# A minibinder against the Sm domain of zebrafish LSM12 homolog B

The starting design is a 93-residue minibinder that lays its third strand alongside a strand of its target, the Sm domain of Protein LSM12 homolog B from Danio rerio. Backbone hydrogen bonds join the two strands, while the binder's helices and both ends of its chain touch the surrounding surface.

Target sequence: APGPGEYFSVGSHVSCLTCLGQRLQGEVVAFDYPSKMLTLKCAPSSGKPNLSDVMLVNLAYVSEVDII

Starting design: QHFPPPPPPAELLVRVARRIIELAIRRRLSLTIRFPDGSEVEVIRANPDDPDGEPEVAEDADLSEERLRHALVMEAIVRSDDDVRALAAAARQ

The predicted pose of the binder on its target:
């Protein structure tokens, strides 16, 4: 089994493909190995300055993760 | 390397999700949860133009333990790196 932090480093840019066929891209700000929860900071969907999207992604429902 | 990783225990996922919801309420962050069936719940709708305003919290949202264990993505709208760090910390075991 992977050890702590084996999947992702903070600061990495990743692209995730969800079970719904959506791609989520962002900078890894945390990965919690016991919960398999990947936290990404993403560009805001609205494009407004000073706003960001944070996505907490359950990797059990993600089919691919690429380091970009 | 084999992907996806093995799923975590359901009670852990529910505990994390509830912590994220509580944090978003305290920090008045918009929070939406998306599920694998394609449905979404807007749990908290904050006013980004008035961050001191009372957020709108969905009282009738189906946020049972059974539903939360299956959350695909929890998406928050934040204004600062402090919010990012708080959400990341709340997501940890």
């Amino acid at each position: 089994a992977p050890g702590p932090g084996e999947y992702f480093s903070v600061g990495s840019h990743v692209s995730c493909l969800t079970c719904l066929g959506q791609r989520l891209q962002g900078e890894v700000v945390a990965f919690d190995y016991p919960s398999k929860m990947l936290t990404l900071k993403c560009a805001p969907s609205s494009g407004k300055p000073n706003l960001s999207d944070v996505m907490l992604v359950n990797l059990a429902y993600v089919s691919e993760v690429d380091i970009i | 390397q084999h992907f996806p990783p093995p799923p975590p225990p359901a009670e852990l996922l529910v505990r994390v999700a509830r912590r994220i919801i509580e944090l978003a309420i305290r920090r008045r962050l918009s929070l939406t949860i998306r599920f694998p069936d394609g449905s979404e719940v807007e749990v908290i709708r904050a006013n980004p133009d008035d961050p001191d305003g009372e957020p709108e919290v969905a009282e009738d949202a189906d946020l049972s333990e059974e539903r939360l264990r299956h959350a695909l993505v929890m998406e928050a709208i934040v204004r600062s790196d402090d919010d990012v760090r708080a959400l990341a910390a709340a997501a940890r075991q």

All structures and outcomes here are computed rather than measured, so real binding may differ.

## The paired strand and its surroundings

If the variant with V73W, V78S and R92Y were made, would it lose grip on the target?

Yes, its grip is predicted to loosen, so the starting design stays. Binder W73 adds contacts with target Q22 and L24, and Y92 reaches beyond target D32 to A30 and F31. Binder S78 keeps its backbone bond to target S52 but loses valine's packing against V54. That loss may outweigh the gains, though no swap is tested alone.

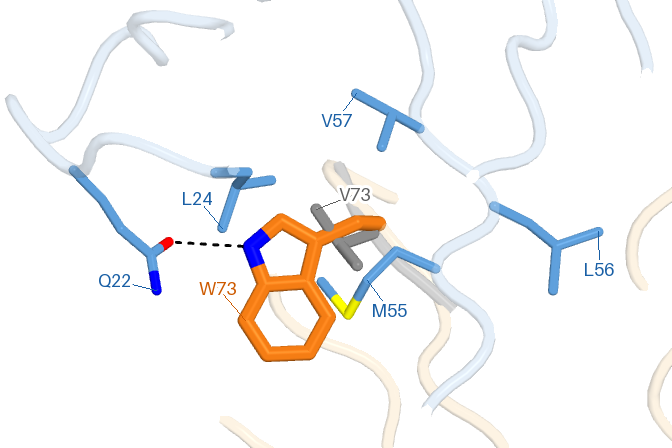
V73W, with the old side chain gray, the new one orange, and target Q22, L24, M55 and V57 blue. The close-ups each come from a single predicted structure, whose polar contacts are dashed; the text counts only contacts that most of the models share.

What happens to binding when the binder carries P36A and E75K?

Predicted binding improves, and both swaps are carried forward. Binder E75 sits near target D53, where like charges repel; K75 forms a salt bridge there and still rests against target M55. Binder A36 touches target Y61, as proline does. Relief of the repulsion is a plausible explanation, but P36A may contribute.

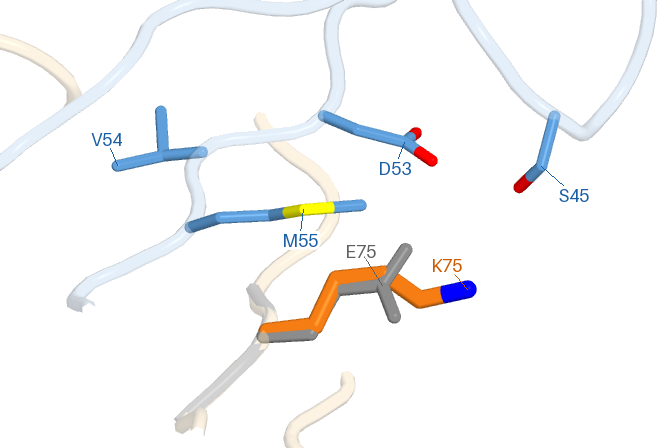
E75K beside target S45, D53, V54 and M55.

Do R79E and Q93H reduce the binder's affinity?

Yes, computed affinity falls, and neither is kept. Binder H93 adds a hydrogen bond to target D32, and position 79 still touches target L51. However, the salt bridge between binder K75 and target D53 disappears. Reversing the charge at position 79 may unsettle this region.

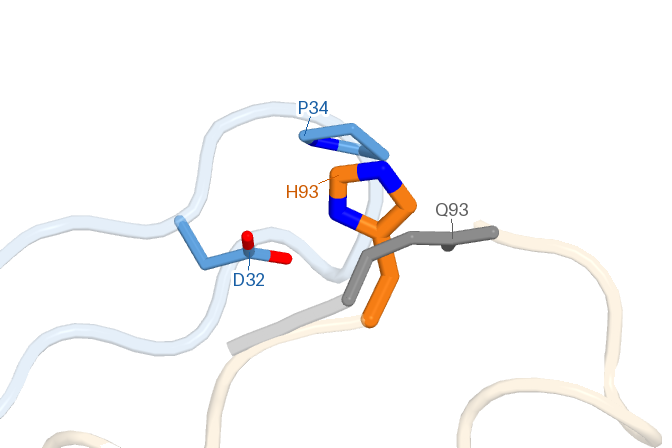
Q93H beside target D32 and P34.

## The flanking loops, helices and strand end

Do V16I, N47D and A71V improve or worsen binding?

They slightly improve predicted binding, and all three join the best design so far. Binder position 16 goes from grazing target M37 to grazing S35, position 47 has no lasting target contact in either form, and position 71 keeps its backbone bond to target N58. These contacts do not explain the small gain.

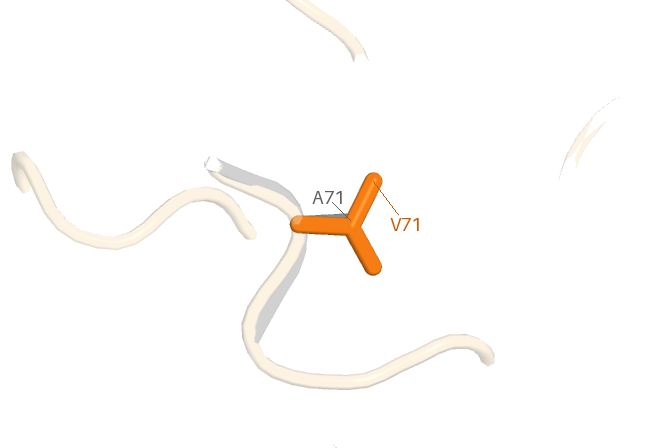
A71V, with no target residue near enough to draw.

Do P5D and Q93Y make the binder bind better?

No, modelled binding stays about the same, so both are left behind. Binder D5 keeps proline's contact with target K36 but loses L59. Binder Y93, like glutamine, bonds through its backbone to target D32 and lies against P34, suggesting that this side chain matters little.

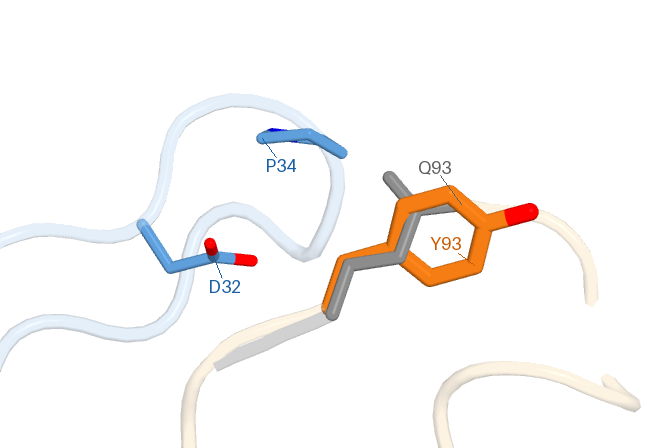
Q93Y beside target D32 and P34.

Should I77R and L87F take priority when choosing binders to make?

There is no particular reason: expected binding is about level, and neither is kept. Binder R77 gives up isoleucine's packing against target L51 and brings a positive charge near target K48. Binder F87 extends from target V54 to L56. The effects may cancel, or both may be small.

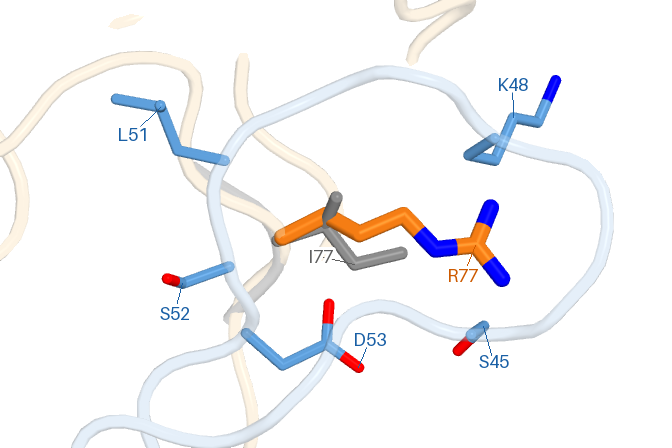
I77R near target K48, L51, S52 and D53.

Would a variant with L13T and V78R lose grip on the target?

Yes, a looser grip is predicted, and both swaps are dropped. Binder T13 only brushes target N58, which leucine packs against. Binder R78 still touches target S52 and V54, but puts a positive charge near target K41, whose salt bridge with binder D81 is lost. Both variants that replace V78 fare worse, suggesting that a compact nonpolar residue suits this spot.

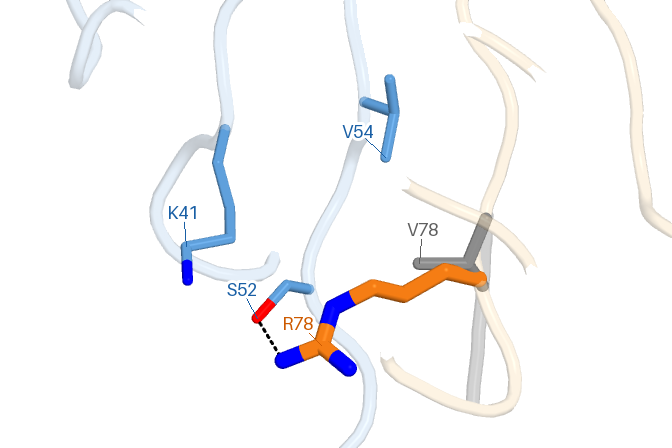
V78R beside target K41, S52 and V54.

## The N-terminal loop and the strand's middle

What happens to binding when the binder carries P5L?

Binding is predicted to improve, and the swap is carried forward. Binder L5 retains the contacts with target K36 and L59, adds the aromatic Y7 and F31, and forms a backbone hydrogen bond with L59. Proline lacks the amide hydrogen needed to donate such a bond. The gain belongs to this single swap, probably through both the bond and the added nonpolar packing.

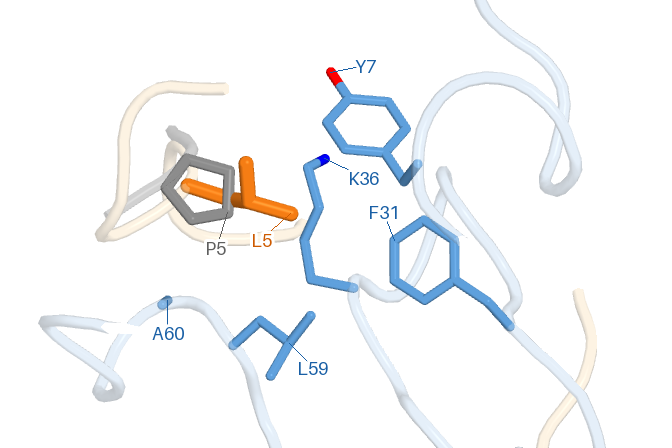
P5L among target Y7, F31, K36, L59 and A60.

Do M74F and I77T reduce affinity?

No, computed affinity hardly moves, and the best design so far stands. Binder F74 keeps methionine's packing and backbone bond with target L56. Binder T77 still touches target L51 and adds a hydrogen bond to D53. Both residues are comfortable in strands, which may explain the tolerance.

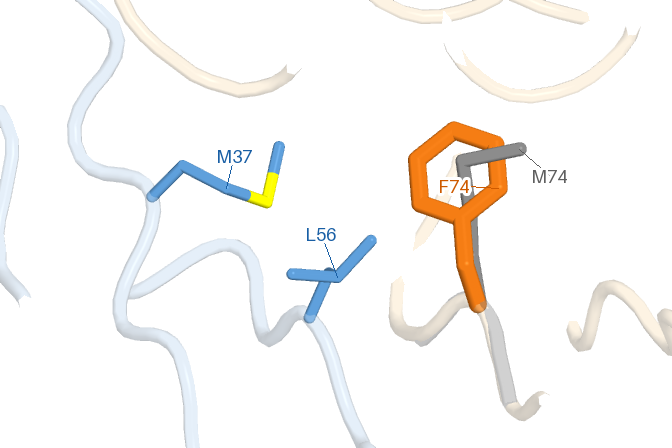
M74F beside target M37 and L56.

Do L5W and R79F improve or worsen binding?

They worsen predicted binding and are discarded. Binder W5 reaches two further target residues, F8 and Y33, but loses the backbone bond to L59, perhaps because its bulk shifts the loop. Binder F79 still touches target L51. Both variants that replace R79 fare worse, so tryptophan cannot take the blame alone.

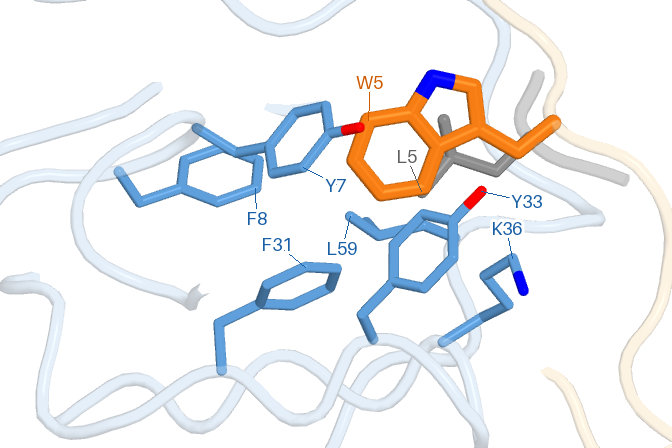
L5W among target Y7, F8, F31, Y33, K36 and L59.

## The helices and the start of the paired strand

Does H70Y make the binder bind better?

No, modelled binding is about the same, so H70 stays. Histidine hydrogen-bonds to target Y61, whereas tyrosine only skims it. That bond appears to contribute little.

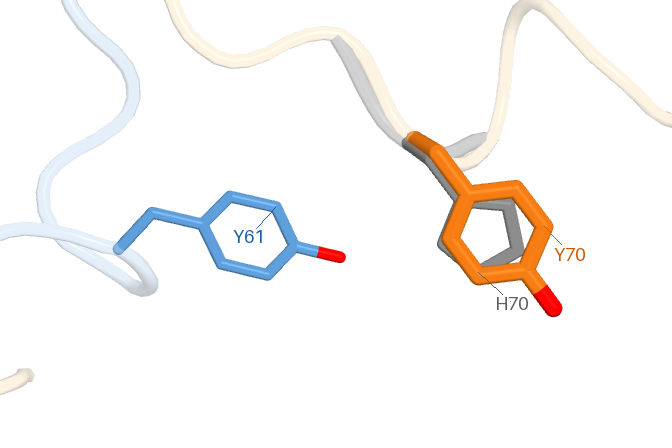
H70Y beside target Y61.

Does E22R deserve priority among binders to make?

Not particularly: expected binding is essentially unchanged, and the swap is not kept. This position in the binder's first helix makes no persistent target contact with either charge, which probably explains the indifference.

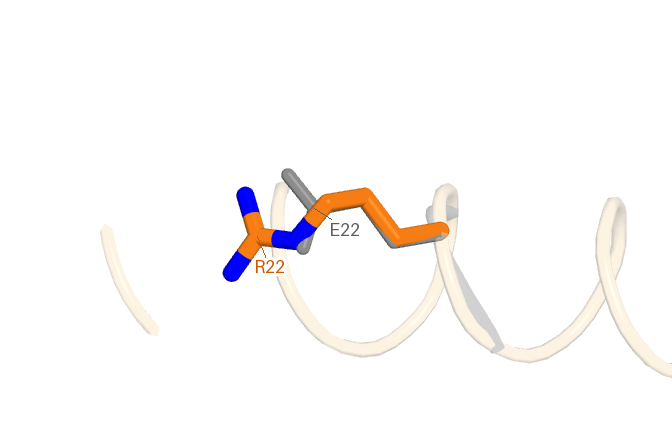
E22R, with no target residue near enough to draw.

Would a variant with I20V and L87V lose grip?

No, its predicted grip holds about steady, and neither swap is adopted. V20, in the binder's first helix, still meets target L56. V87, in its third helix, keeps target V54 and also touches L56. Smaller nonpolar side chains seem sufficient for this patch.

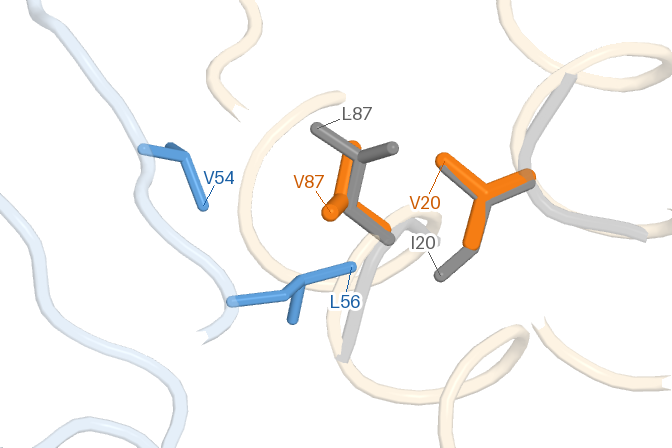
L87V and I20V beside target V54 and L56.

What happens to binding when the binder carries V71P?

Binding is expected to stay level, and V71 remains. The backbone bond from this binder loop to target N58 survives, presumably because it uses the carbonyl oxygen, which proline also offers.

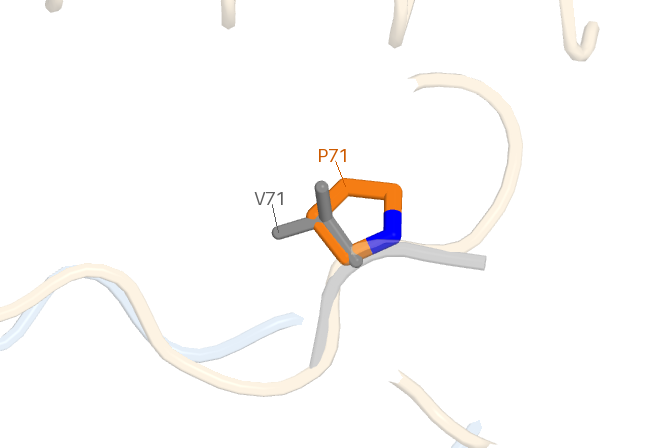
V71P, with no target residue near enough to draw.

Do L13R, V73W and K75W reduce affinity?

No, computed affinity is about the same, and none is kept. Binder position 13 stays at the fringe of the interface. W73 adds target Q22, L24 and V57 to its contact with M55, while binder V71 loses its bond to target N58. Binder W75 trades the salt bridge with target D53 for a hydrogen bond. Avoiding a negative charge there may matter more than making a salt bridge, although W73 could be masking a loss.

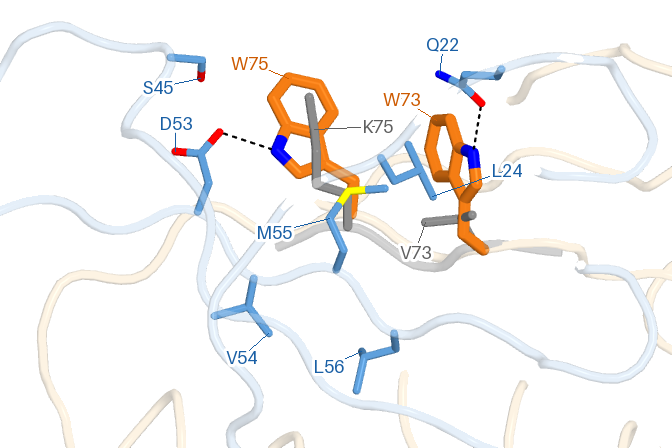
V73W and K75W near target Q22, L24, D53 and M55.

## The whole interface

The best design overall carries P5L, V16I, P36A, N47D, A71V and E75K. It is predicted to be far better than the start, and its interface is modelled with confidence.

Final design: QHFPLPPPPAELLVRIARRIIELAIRRRLSLTIRFADGSEVEVIRADPDDPDGEPEVAEDADLSEERLRHVLVMKAIVRSDDDVRALAAAARQ

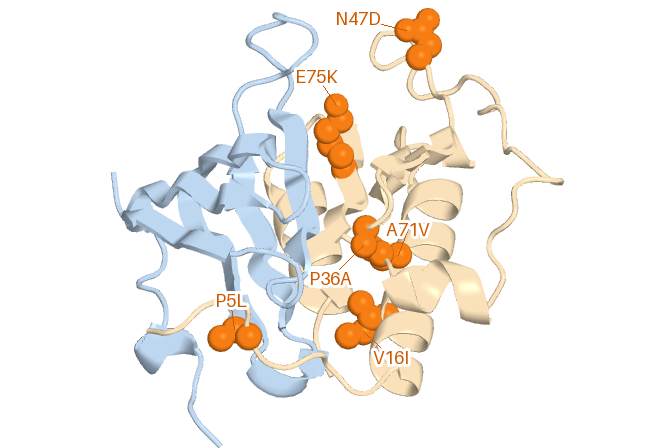
The final complex, with the target pale blue, the binder pale orange and side chains that differ from the start as orange spheres.

The predictions favor a binder strand whose positions 72, 74, 76 and 78 pair through the backbone with target N58, L56, V54 and S52. Nonpolar residues at binder positions 20, 74 and 87 cover target V54 and L56, with some freedom in size. The clearest preference is for leucine at binder position 5, where it can both pack and bond to target L59. Position 75 appears to want a non-acidic residue, such as lysine, opposite target D53.

With less certainty, since these swaps come in combinations, the predictions favor keeping binder V78 and R79, and avoiding tryptophan at position 5 or a positive charge beside target K41. Bulkier side chains that merely touch more of the target bring no reliable predicted gain.